Side-chain recognition between a nanobody and the copper chaperone CopZ

The target was the copper chaperone CopZ from Bacillota: MEKIVIPVEGMSCGHCKNAVEKAVRALPGVTQAEVDLAAKTLTAEFDSNRTSLTKIKAAIEEEGYTPLP

The starting nanobody, numbered sequentially along its chain, was: QVQLVESGGGLVQAGGSLRLSCAASGSISRILYTGWYRQAPGKQRELVAAITSDGTTDYADSVKGRFTISRGNAKNTVYLQMNSLSVEDTAVYYCAASYTSIYSSGRPILPAHYWGQGTQVTVSS

All structures and outcomes were computed rather than measured, with each effect judged by comparing predicted interfaces.

1. On this prediction, Arg30Tyr in the binder's CDR1 would make binding weaker. Arg30 had rested against the target's Pro7 and Leu68, formed a salt bridge with Glu9 and hydrogen-bonded to the backbone of Ala39 and Lys40. The variant could not be placed reliably, but a neutral phenol probably could not replace the charge and hydrogen-bond donors of a guanidinium group. The starting design remained the parent, the best design so far and the basis of the next trial.

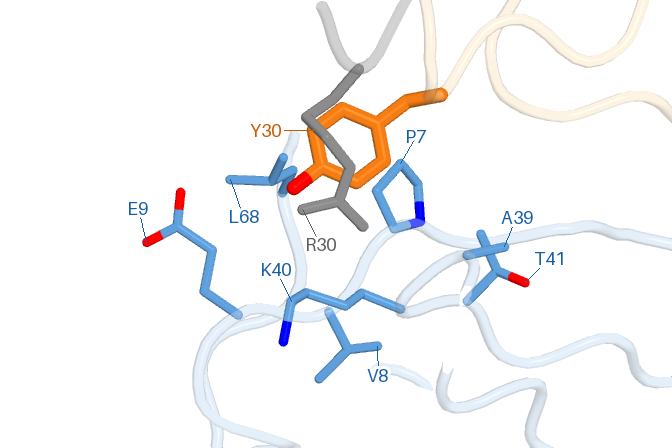
Arg30Tyr is shown with the old side chain in gray, the new one in orange and target residues, including Pro7, Glu9, Ala39, Lys40 and Leu68, in blue. Dashes in these pictures mark polar contacts in a single prediction; the discussion ignores those that don't recur across predictions.

2. Checked in silico, Tyr99Leu in CDR3 looked like a downgrade and was dropped. The parent's tyrosine lay against Pro7, Leu68 and Pro69 of the target, whereas the variant had no dependable pose. Aromatic rings stack well on prolines, and leucine may have lacked the flat face and reach to cover this patch.

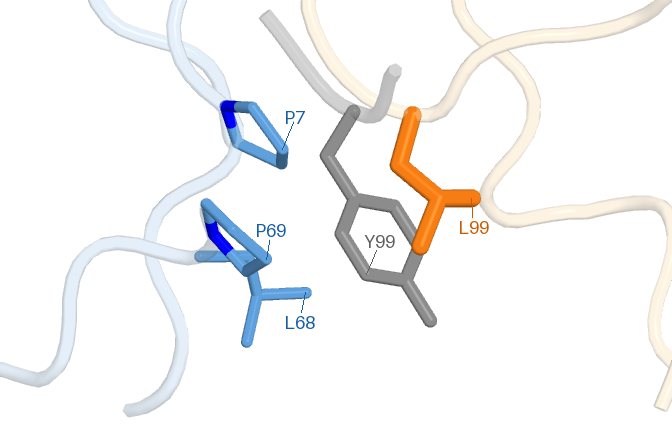
Tyr99Leu is shown with target residues Pro7, Leu68 and Pro69.

3. Predicted affinity for Arg30Ser was compromised, and the parent kept its arginine. The variant's position on the target was uncertain. Serine can form hydrogen bonds, but it is uncharged and was presumably too short to reach the target's Glu9 or the backbone of Ala39 and Lys40.

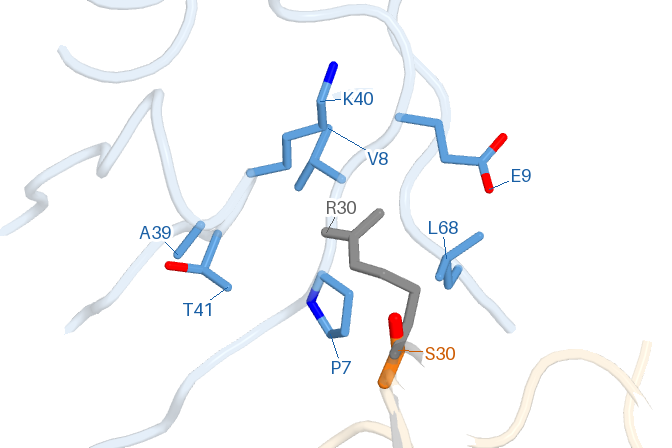
Arg30Ser is shown with target residues including Pro7, Glu9, Ala39, Lys40 and Leu68.

4. The Leu32Val variant was modelled as a weaker binder than the parent and was set aside. Leu32, in CDR1, had made nonpolar contact with the target's Val5 and Pro7. No trustworthy pose emerged for the variant, but since valine is also hydrophobic, its shorter reach was the likely fault.

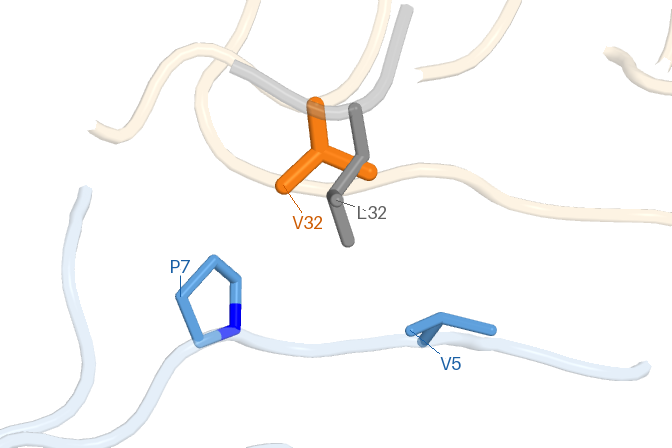
Leu32Val is shown with target residues Val5 and Pro7.

5. Tyr103Val, in CDR3, was predicted to weaken binding and was not kept. Tyr103 had shared a main-chain hydrogen bond with the target's Lys3 and leaned against that residue. Valine could in principle make the same bond, so the result suggested a role for the ring, although the variant's placement was too uncertain to show one.

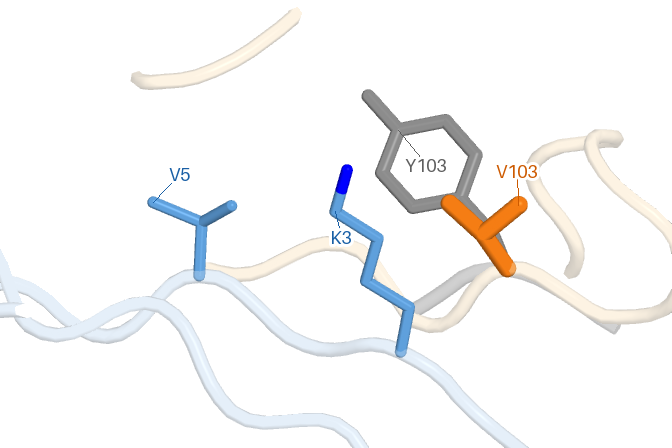
Tyr103Val is shown with target residues Lys3 and Val5.

6. In silico, Tyr103Lys looked like a step down, and the tyrosine stayed. The variant had no reliable pose to compare with the parent's pairing at the target's Lys3. Loss of the ring was again a plausible cause, perhaps compounded by putting a positive charge beside that lysine.

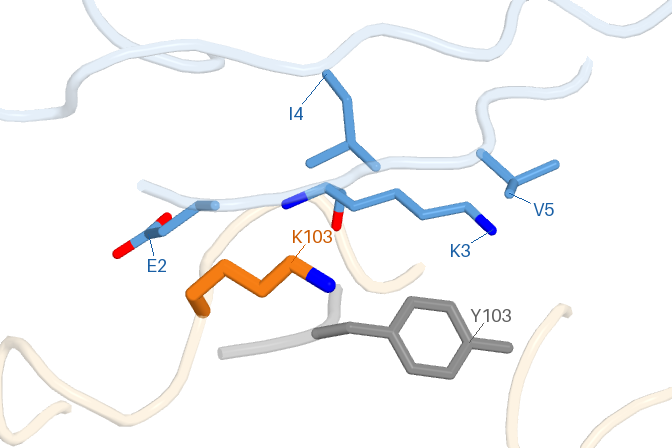
Tyr103Lys is shown laid onto the parent's pose, with target residues Glu2, Lys3, Ile4 and Val5.

7. Computed affinity for Ser101Leu, in CDR3, was improved. Serine had offered only a main-chain hydrogen bond to Val5, on a strand of the target. Leucine preserved that bond and also packed against Val5, probably burying nonpolar surface that serine had left exposed. This variant became the parent.

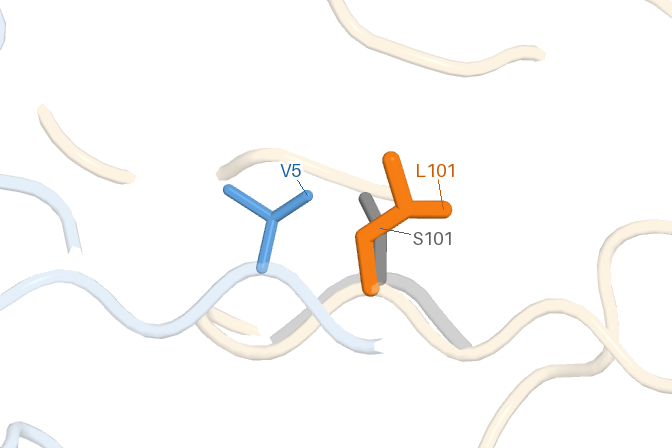
Ser101Leu is shown with target residue Val5.

8. The Ser104His variant was about equal to the parent in predicted binding. This CDR3 serine only grazed the target's Glu2, while histidine formed a hydrogen bond to it. Such a bond may have done little more than repay the cost of displacing water from the polar groups. Ser104 was retained.

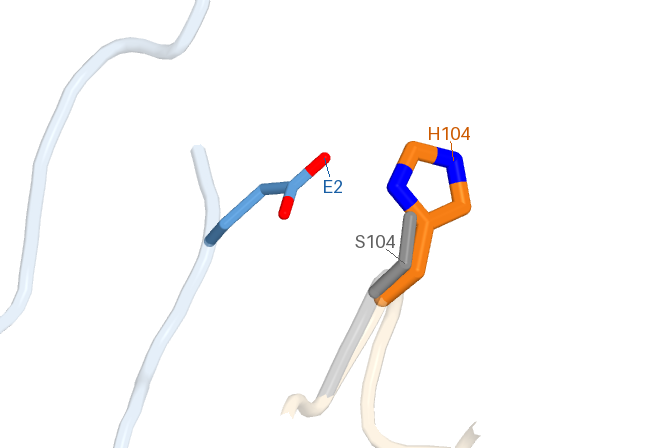
Ser104His is shown with target residue Glu2.

9. Arg30Tyr, now made in the parent carrying Leu101, was predicted to make binding much weaker and was again rejected. No credible pose replaced the one in which arginine engaged the target's Glu9, Ala39 and Lys40. The added packing in CDR3 apparently could not make up for those polar contacts.

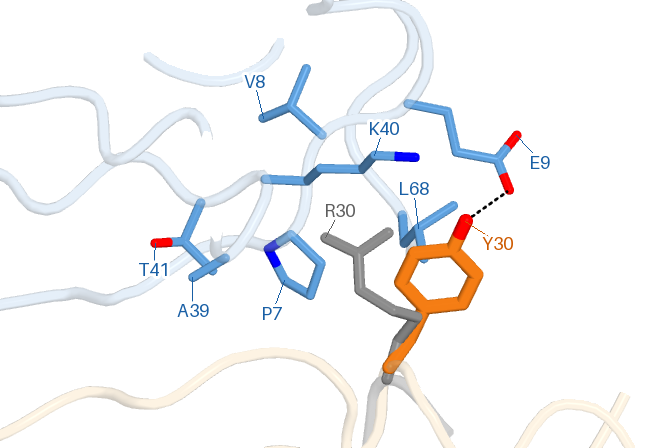
Arg30Tyr is shown with target residues including Pro7, Glu9, Ala39, Lys40 and Leu68.

10. Checked computationally, Leu101Phe looked like a large downgrade, so leucine stayed. Leucine had both hydrogen-bonded to and packed against the target's Val5, but the variant could not be positioned with any certainty. Together with the serine result, this suggested that the site rewarded a moderate aliphatic side chain but could not accommodate a rigid ring.

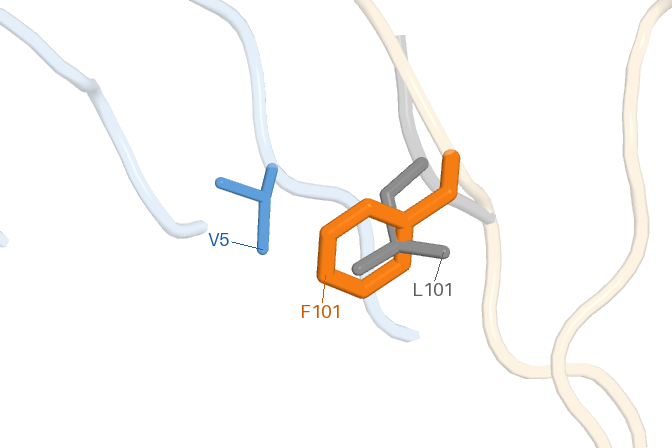
Leu101Phe is shown with target residue Val5.

11. Expected affinity for Tyr99Glu was severely compromised, and the parent was unchanged. The modelling found no convincing arrangement for the variant. Glutamate removed the ring, as leucine had, and would also have brought a charge to the target's Pro7, Leu68 and Pro69, whose nonpolar side chains could not compensate for its lost hydration.

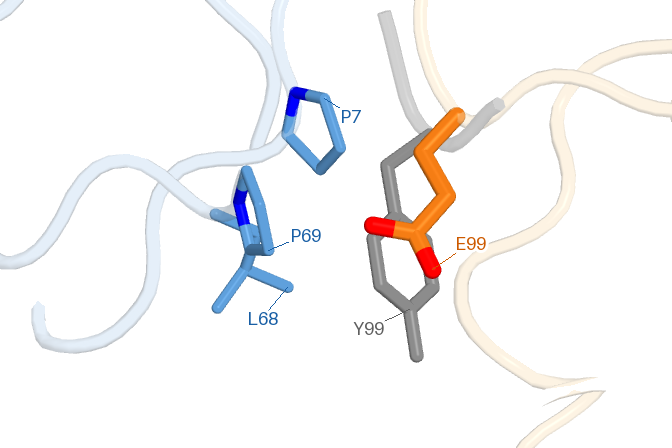
Tyr99Glu is shown with target residues Pro7, Leu68 and Pro69.

12. The Ile102Tyr variant was predicted to be a far stronger binder than the parent. Isoleucine at this CDR3 position had contacted only the target's Ile4. Tyrosine lay against Glu2, Ile4, Phe46 and Leu53 and hydrogen-bonded to Glu2, while the binder's Ser104 gained its own hydrogen bond to that glutamate. A large ring with a polar tip appeared to suit this hydrophobic patch with an acidic edge, and the mutation was carried forward.

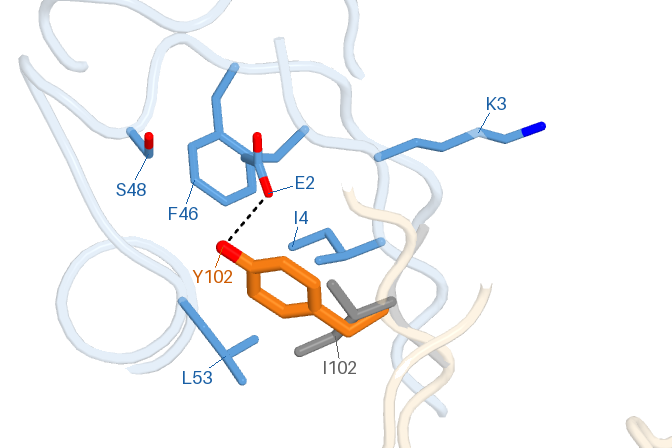
Ile102Tyr is shown with target residues including Glu2, Ile4, Phe46 and Leu53.

13. On this prediction, Pro111Ala in CDR3 would make binding stronger, and it joined the parent. Proline had only brushed the target's Leu53, and alanine made no consistent contact with the target, so the contacts did not explain the gain. Releasing proline's backbone constraint may have let the loop settle more favorably.

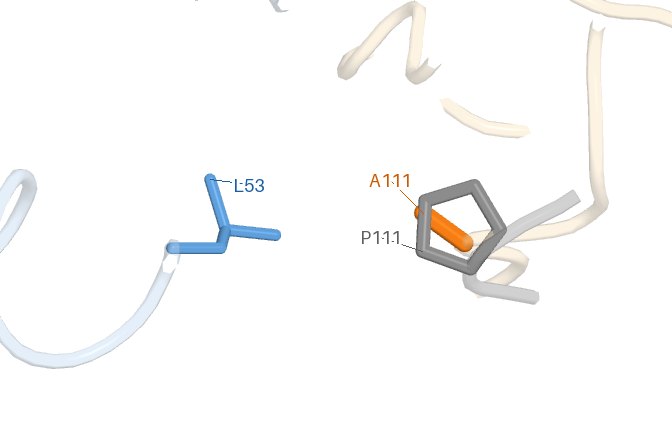
Pro111Ala is shown with target residue Leu53.

14. In silico, Tyr102Lys looked like a major downgrade and was discarded. Lysine formed a salt bridge with the target's Glu2 and still touched Ile4, but the packing against Glu2, Phe46 and Leu53 disappeared, as did the hydrogen bond from the binder's Ser104. Charge pairing seemed a poor substitute for the broad coverage of the ring.

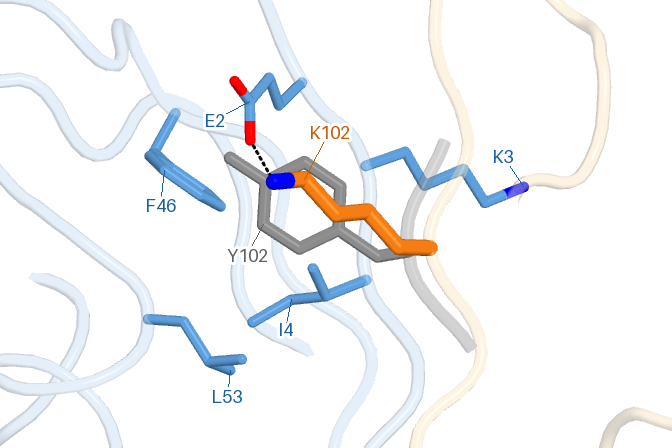
Tyr102Lys is shown with target residues including Glu2, Ile4, Phe46 and Leu53.

15. Modelled affinity for Thr100Trp, in CDR3, was greatly compromised, and threonine was kept. Threonine had simply rested on the target's Leu53. Tryptophan contacted Ile6, Leu53, Lys57 and Pro69 and hydrogen-bonded to the backbone of Leu68 and Pro69, but the binder's Tyr102 lost its contact with Leu53. The bulky indole may therefore have made its contacts at the expense of a more valuable fit nearby.

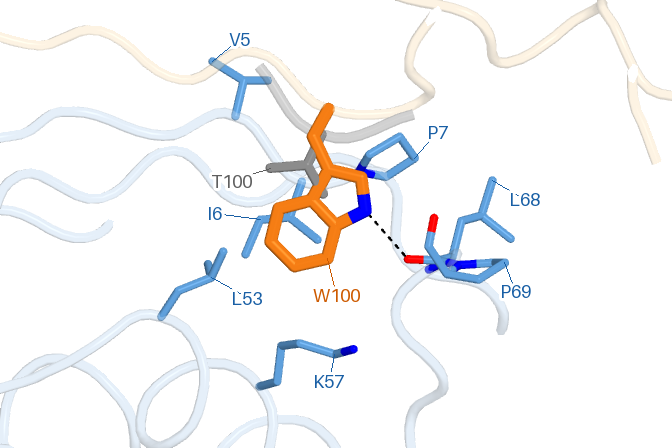
Thr100Trp is shown with target residues including Ile6, Leu53, Lys57, Leu68 and Pro69.

16. The Tyr103Phe variant was essentially no different from the parent in computed binding, and tyrosine remained. Phenylalanine preserved the main-chain hydrogen bond with the target's Lys3 but no longer packed against it, so both that packing and the hydroxyl seemed dispensable. The earlier losses with valine and lysine pointed to a preference for an aromatic ring, for reasons the contacts did not reveal.

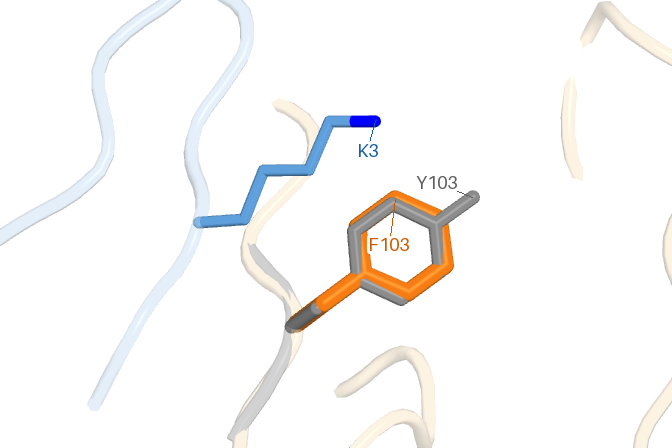
Tyr103Phe is shown with target residue Lys3.

The best design overall was Ser101Leu/Ile102Tyr/Pro111Ala, which had a confidently modelled interface and far better predicted binding than the start: QVQLVESGGGLVQAGGSLRLSCAASGSISRILYTGWYRQAPGKQRELVAAITSDGTTDYADSVKGRFTISRGNAKNTVYLQMNSLSVEDTAVYYCAASYTLYYSSGRPILAAHYWGQGTQVTVSS

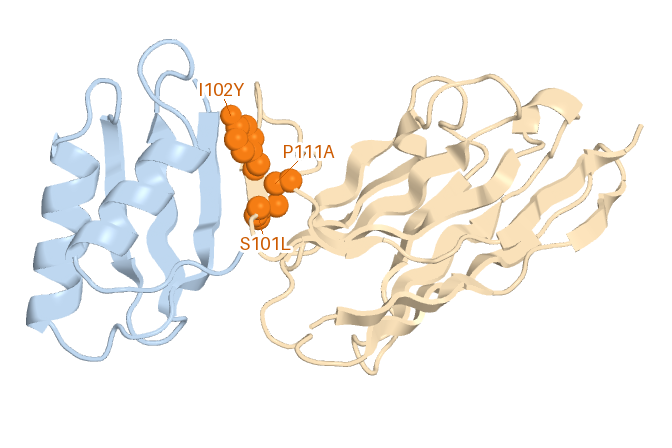
The whole final complex is shown with the target in pale blue, the binder in pale orange and the side chains of Ser101Leu/Ile102Tyr/Pro111Ala as orange spheres.

The predictions favored a binder whose CDR3 paired, through the backbone at positions 101 and 103, with the target strand bearing Val5 and Lys3. Along this stretch they preferred leucine at 101 to cover the target's Val5, an aromatic ring at 103, and especially tyrosine at 102 to span the target's Ile4, Phe46 and Leu53 while bonding to Glu2. Around the target's Pro7, they favored leucine at binder position 32, tyrosine at 99 and arginine at 30, which also reached the target's Glu9 and the backbone of Ala39 and Lys40. Serine sufficed at binder position 104, and alanine was preferred to proline at 111.

The predictions disfavored exchanging the binder's Arg30 for tyrosine or serine, shortening Leu32, removing the rings at 99, 102 or 103, and placing bulky aromatics at 100 or 101. An added hydrogen bond or salt bridge was not enough in itself, and new contacts were favored where they extended the packing and left the existing fit intact.